# Designing a minibinder for A-type ATP synthase subunit E 1

The target is A-type ATP synthase subunit E 1 from Methanospirillum hungatei JF-1.

Target sequence: MGLDAVIAEIKEKGRHEAETIVNEGSARKDEIMNAAKQEVEKIHLTVRDEVEKNLSHIISQEEAAAHLIVKRQVLNAQKDLMDQVYKQALDKIVSMPESFHEEAITSLLRKAKEEIPKGRVSCAARDEKILKNVLKQSEFSAYTFGSVIDTDGGIIVESDDGQLQVDYSYRTFLNQVWESGLKDASDSLFA

Starting binder: MSPRRRREILRRLAELRRLIARDERLAARLRREFIRAIRDLLRGRVDNAEGVDHIARIIAAMVGVQPRLELLLAAYMELAEELRRGS

Predicted structure:
């Protein structure tokens, strides 16, 4: 057994130990790199998922807000049209011929007698002469002219002691017709 | 009551029934026209100015008819009660 054979065995053993160390180091490097790649990929997927959820939520909020704005604008436009109808209806009643207002006042005085047999009657400036003439009729002898008041038409009747009052103004009757008509229209639309 | 008064009440009741029926038909027609006209305006089926004017004329007519109908009904009920008590 020669010295050369022992040396060769030592060298080969050293080469195998070095190769094992290098292979173990390379495997460890690969494990670290693969773990880092997997962690980065997980972070990317998590961030993408959160962005998608947040964007979907923001879009849904903006769509809901837009729908509410449009609905409010439609409701406001409908209200404005109905306010115009009310105003024009009142204007048309006020603009009726003198004969209409005379007939209305006479009828309203007869109706008022059922509730206030004796008292004072007030009206718009337009109707003052008409009312004073109608009150000359014997059937209204218990009534006296009260005053000119700020009203669109019709009459207000008070008892002499001020304890009883009836408001037979055109605005009061228009309000009654208006409320009833809107109720009927609403019931028909939502039935 | 006297037969003469009874006959006069019956004659007046018949006249009041005719006037009431006329005004009830008119009021019902105006109410239907009002509902339709509001729908047409709100749905954009008519020009806004024309639709508003049309509805306002319907309301003005309703304000003229409704108090007359109420007075006719009151007169009818008063005479009918007199007839009932007198029989």

Every structure and binding outcome here comes from computation rather than experiment.

## The hydrophobic faces of the binder's helices

Problem: How does the starting binder respond to F34L and I35Y in helix 1, together with I59W in helix 2?

Solution: The variant ranks worse, so the start is kept. Originally, binder F34 rests on target G181, binder I35 on target D184 and A185, and binder I59 on target A89 and W178. The variant cannot be placed reliably on the target. Bulky rings at 35 and 59 may crowd these close fits, but no single mutation can be blamed.

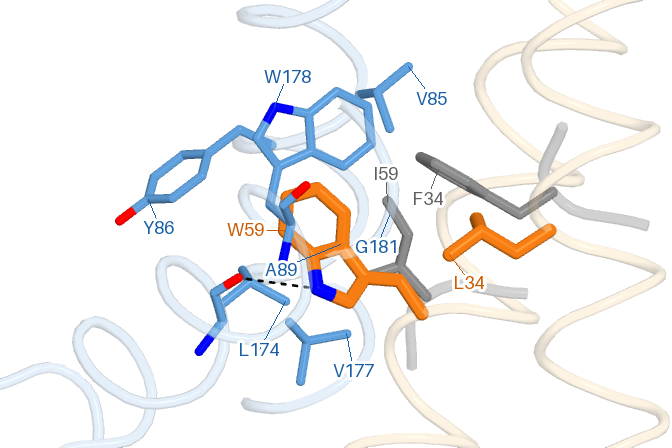
Binder I59W and F34L near target A89, W178 and G181, with old side chains gray, new ones orange and target residues blue. In every panel, a dashed line is a polar contact in that particular model; the description keeps to bonds found in a majority of the models.

Problem: What follows from P67I and A75E, both in helix 2?

Solution: Computed binding goes up sharply, and this becomes the best design so far. Binder P67 has no stable partner, whereas I67 packs against target A104 and Y170. Isoleucine plausibly fills a hydrophobic patch, and removing proline may steady the helix. Binder E70 also gains packing against target K111. Position 75 makes no lasting contact in either model, so P67I is the likelier cause, although it is not tested alone.

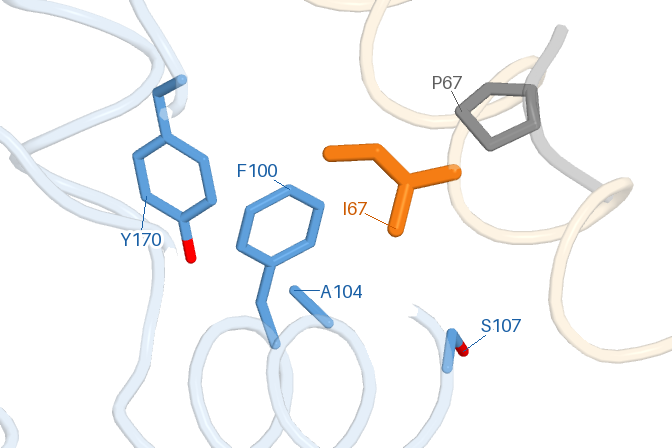
Binder P67I with target F100, A104, S107 and Y170.

Problem: What happens when V52F and A60Y add aromatic rings to helix 2?

Solution: The variant is predicted to bind far more weakly and is dropped. Binder V52 fits against target Q84, V85 and Q88, while binder A60 grazes target A89, K92 and I93. No dependable arrangement emerges with the rings, which suggests that this face lacks room for the pair.

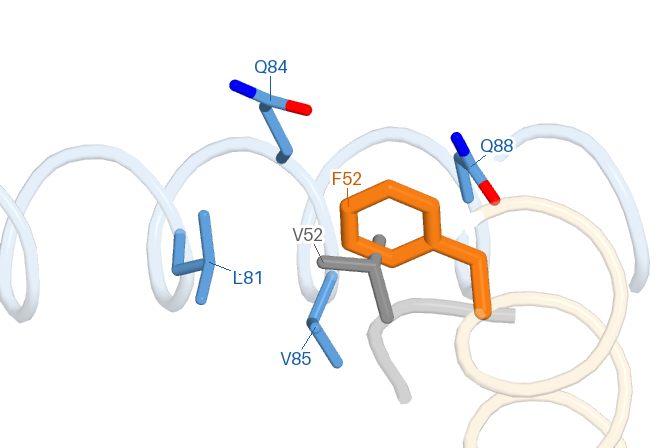
Binder V52F with target L81, Q84, V85 and Q88.

Problem: How does F34V in helix 1 fare alongside N48L and E78R in helix 2?

Solution: Computed binding goes down, and none is kept. Binder residue 34 shifts from target G181 to L182, while binder residue 48 stays on target L81. Binder R78 gains a salt bridge to target E114, but binder R31 loses its bridge to target D184. Both variants replacing binder F34 rank worse, so its flat ring may suit the surface over glycine, though other mutations accompany each.

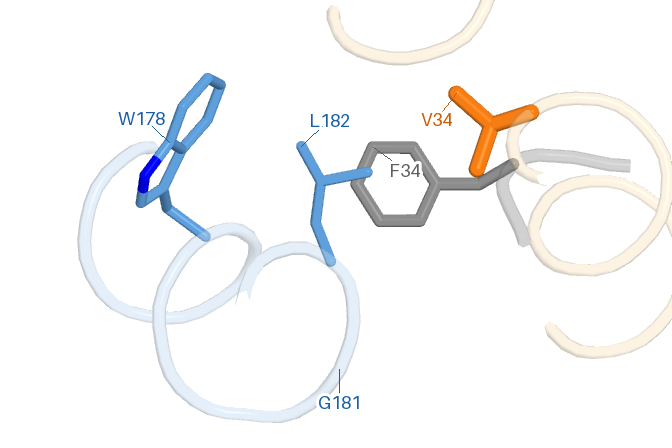
Binder F34V with target W178, G181 and L182.

Problem: What is the effect of I38S in helix 1 with I55V and M77R in helix 2?

Solution: This variant is predicted to bind more tightly, and all three mutations carry forward. Binder R77 forms a salt bridge with target E114, where methionine had no steady contact. Binder V55 still covers target V85, and binder S38 only brushes target M82, which isoleucine packed against. Binder R43 gains a hydrogen bond to the backbone of target L189. The smaller side chains may let the helices settle differently, but the contributions cannot be separated.

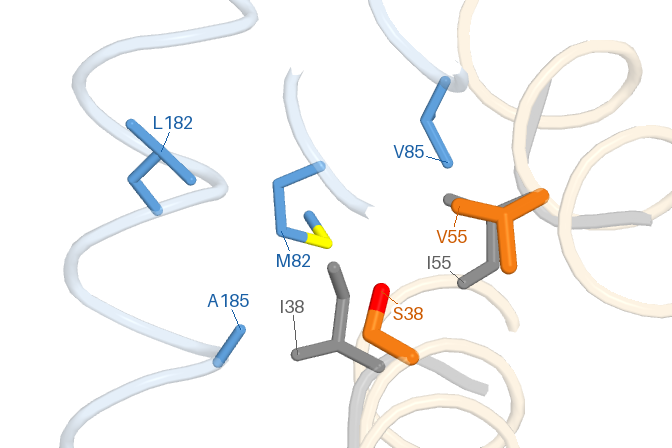
Binder I38S and I55V with target M82, V85 and A185.

## The middle of helix 2 and its surroundings

Problem: Where do V52F, R57W and A74Y, all in helix 2, leave the design?

Solution: It ranks far worse, so these mutations are discarded. Binder F52 contacts target L81 and Q84, giving up valine's hold on target V85 and Q88. Binder W57 stays against target K92, and binder Y74 keeps target R110 while adding a hydrogen bond to target E139. V52F now appears in two large losses, suggesting that its ring is too big, though neither variant isolates it.

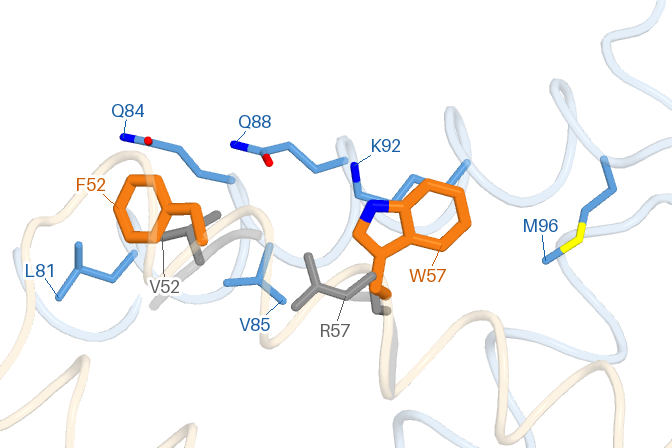
Binder V52F and R57W with target L81, Q84, V85 and K92.

Problem: What do R57D and I59V do in the middle of helix 2?

Solution: Computed binding stays about the same, and the best design so far stands. Binder D57 replaces a positive charge beside target K92 with a salt bridge, and binder V59 retains target A89 and W178. The charge pairing looks suitable, but losses elsewhere, including binder R43's hydrogen bond, may offset it.

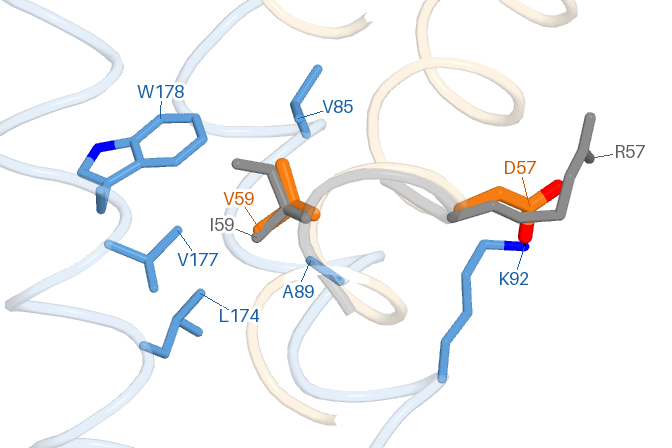
Binder I59V and R57D with target A89, K92 and W178.

Problem: How does helix 2 respond to N48P and E70A?

Solution: The ranking hardly moves, and neither is adopted. Binder P48 withdraws from most of the contact with target L81, and binder A70 loses glutamate's salt bridge to target K111. Neither interaction appears essential.

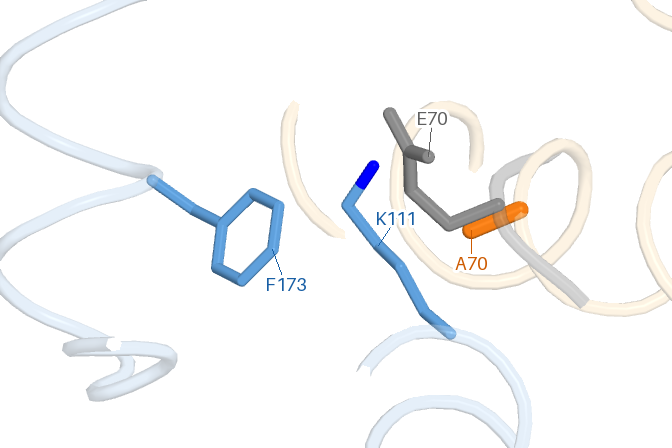
Binder E70A with target K111 and F173.

Problem: What comes of combining R43Y in helix 1 with A56D and V63Y in helix 2?

Solution: The variant is predicted to bind far worse and is set aside. Binder D56 puts a charge into alanine's snug site against target Q88, A89 and K92, probably a costly burial despite a new backbone hydrogen bond. Binder Y63 reaches target F100 and Y170 but abandons valine's contacts with target L174 and V177. Binder Y43 still bonds to the backbone of target L189, making the helix 2 mutations the likelier culprits.

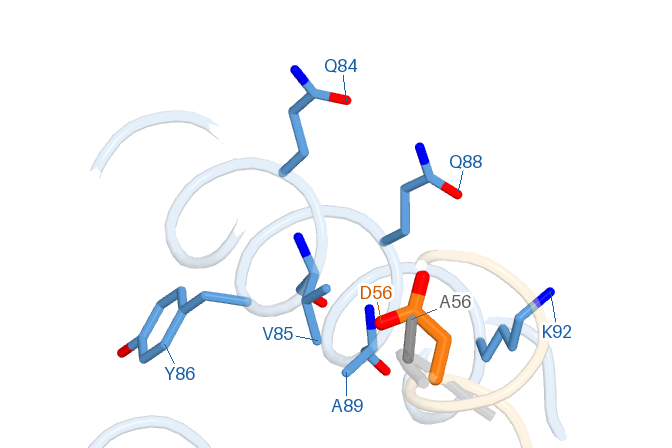
Binder A56D with target V85, Q88, A89 and K92.

Problem: Do L42M in helix 1 and I59V in helix 2 alter predicted binding?

Solution: It is essentially unchanged, and the variant is not kept. Binder M42 trades target L81 for A185 while retaining target Q78, M82 and L189. Binder V59 has the same partners as isoleucine. Both swaps preserve hydrophobic character, which may explain the tolerance.

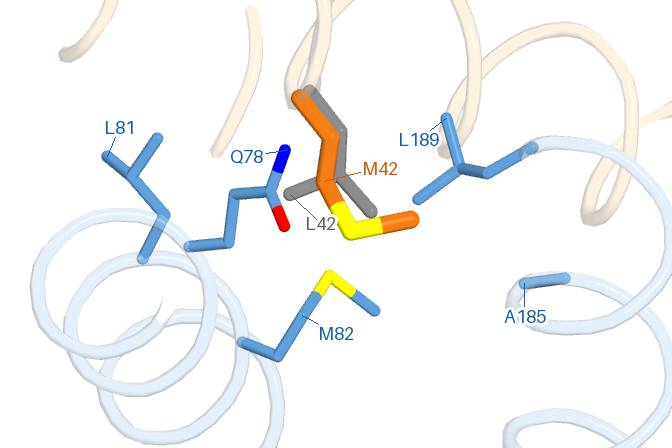
Binder L42M with target Q78, M82, A185 and L189.

Problem: How do R57D and I59V fare when joined by Q66K, also in helix 2?

Solution: The variant ranks slightly better and becomes the best design so far. Binder D57 again pairs with target K92, and binder V59 keeps its packing. Like glutamine, binder K66 lies against target F173 and hydrogen-bonds to target Q176, but it also packs against the latter. Since the other two mutations were neutral on the same background, the small gain points to Q66K, perhaps through lysine's longer chain.

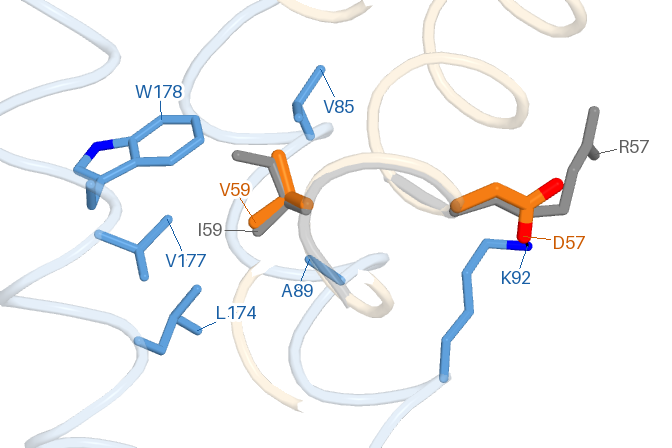
Binder I59V and R57D beside target V85, A89, K92 and W178.

## The flanks of the interface

Problem: What results from L71G and L73R, farther along helix 2?

Solution: Computed binding goes up, and both mutations are retained. Binder G71 loses most of leucine's packing against target S107 and R110, and position 73 has no stable contact before or after. Elsewhere, binder A74 settles against target R110 and E114, and binder R39 regains a hydrogen bond to target S188. A small repositioning is possible, but the mutated residues' own contacts do not explain the gain.

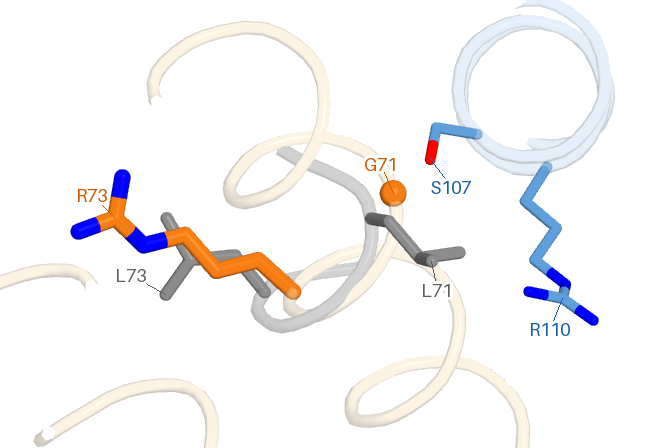
Binder L71G and L73R with target S107 and R110.

Problem: How does a variant with R39Q in helix 1 and V55W and E75Y in helix 2 compare?

Solution: It ranks about level and is not carried forward. Binder W55 extends beyond target V85 to M82, W178 and L182. However, binder Q39 loses the hydrogen bond to target S188, and binder Y75 loses the salt bridge that glutamate by now makes with target R110. Extra hydrophobic packing may balance these polar losses.

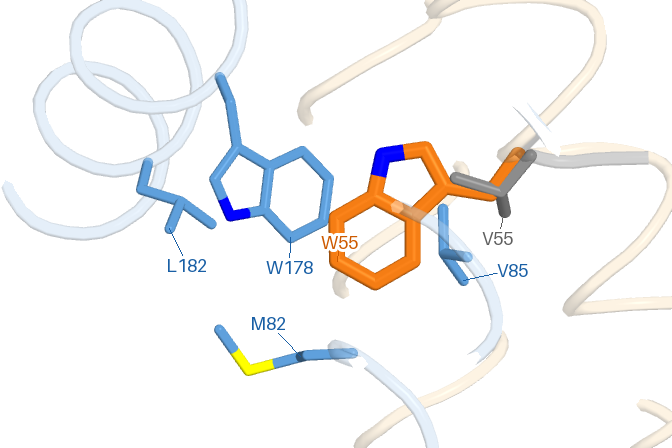
Binder V55W with target M82, V85, W178 and L182.

Problem: What does pairing R43E in helix 1 with N48P in helix 2 do?

Solution: The variant is predicted to bind about equally well, so the best design so far remains. Binder E43 still touches target L189 but lacks arginine's hydrogen bond to its backbone. Binder P48 again only skims target L81. Both positions seem forgiving.

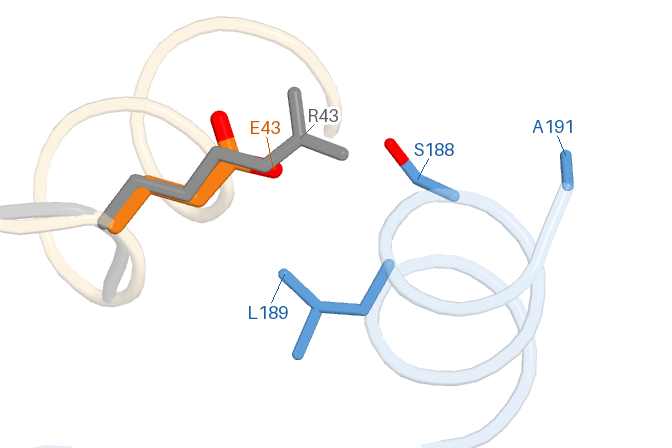
Binder R43E with target S188, L189 and A191.

Problem: What is predicted for L42H in helix 1 with E70W and R77K in helix 2?

Solution: Computed binding holds roughly steady, and none is adopted. Binder H42 hydrogen-bonds to target Q78 but gives up target L81 and M82. Binder W70 exchanges the salt bridge to target K111 for added packing against target Y168 and F173. Binder K77 loses the bridge to target E114 and sits near the like charge of target K111. Gains and losses may cancel.

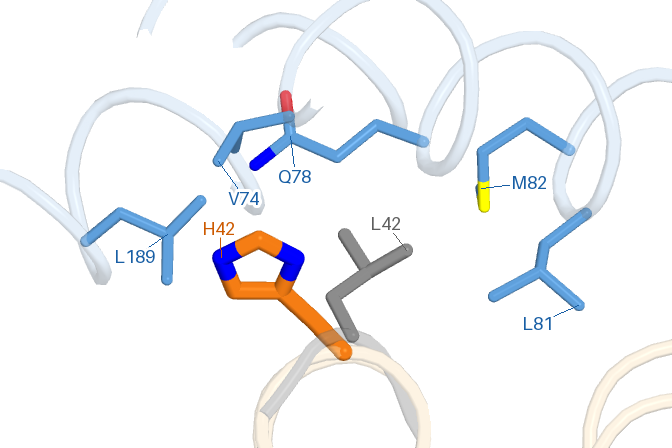
Binder L42H with target Q78, L81, M82 and L189.

Problem: How do the neighboring helix 1 mutations L41V and L42T affect the design?

Solution: It ranks about the same, and both leucines stay. Binder V41 scarcely reaches target L81, while binder T42 keeps target Q78 and M82 but loses L81 and L189. This edge appears to tolerate smaller side chains, perhaps helped by new packing of binder F34 against target W178.

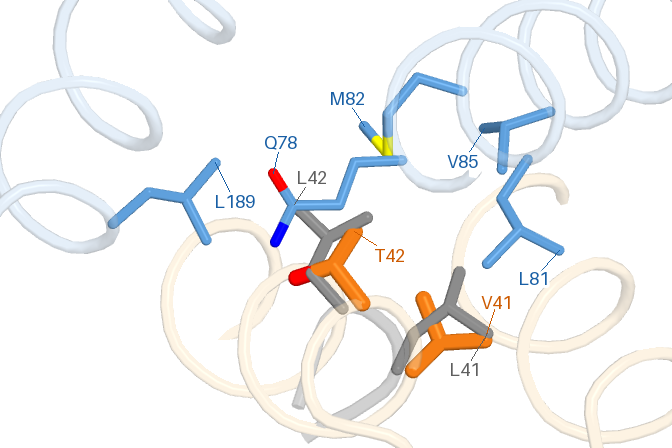
Binder L42T and L41V with target Q78, L81, M82 and L189.

## The whole interface

The best design overall carries I38S, I55V, R57D, I59V, Q66K, P67I, L71G, L73R, A75E and M77R. It is predicted to bind far better than the start, and its interface is modelled with confidence.

Final binder: MSPRRRREILRRLAELRRLIARDERLAARLRREFIRASRDLLRGRVDNAEGVDHVADIVAAMVGVKIRLEGLRAEYRELAEELRRGS

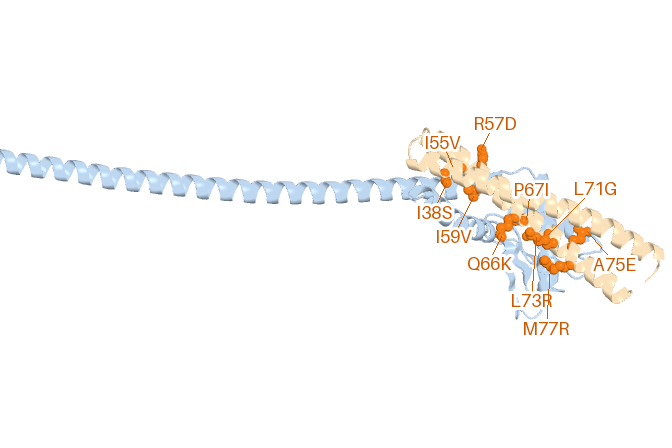
The final complex, with the target pale blue, the binder pale orange and side chains that differ from the start as orange spheres.

The predictions favor compact hydrophobic side chains along helix 2. Binder V52 sits on target V85, binder A56 and V59 on target A89, and binder V63 on target I93, F173, L174 and V177. Binder I67, part of the largest gain, extends this strip to target A104, L108 and Y170. On helix 1, they appear to favor phenylalanine at 34, over target G181.

Around this core, the preferred design matches charges: binder D53 and D57 with target K92, binder R31 with target D184, and binder R77 with target E114. Lysine at 66 seems to help slightly. An added salt bridge does not ensure a better ranking, and binder positions 41 to 43, 48 and 70 tolerate substitutions.

The predictions argue against aromatic bulk at binder position 52 and, less certainly, at 35, 59, 60 and 63, as well as a buried charge at 56 or proline at 67. These cautions all come from combined mutations, and the limit on size appears local, since position 55 accommodates tryptophan.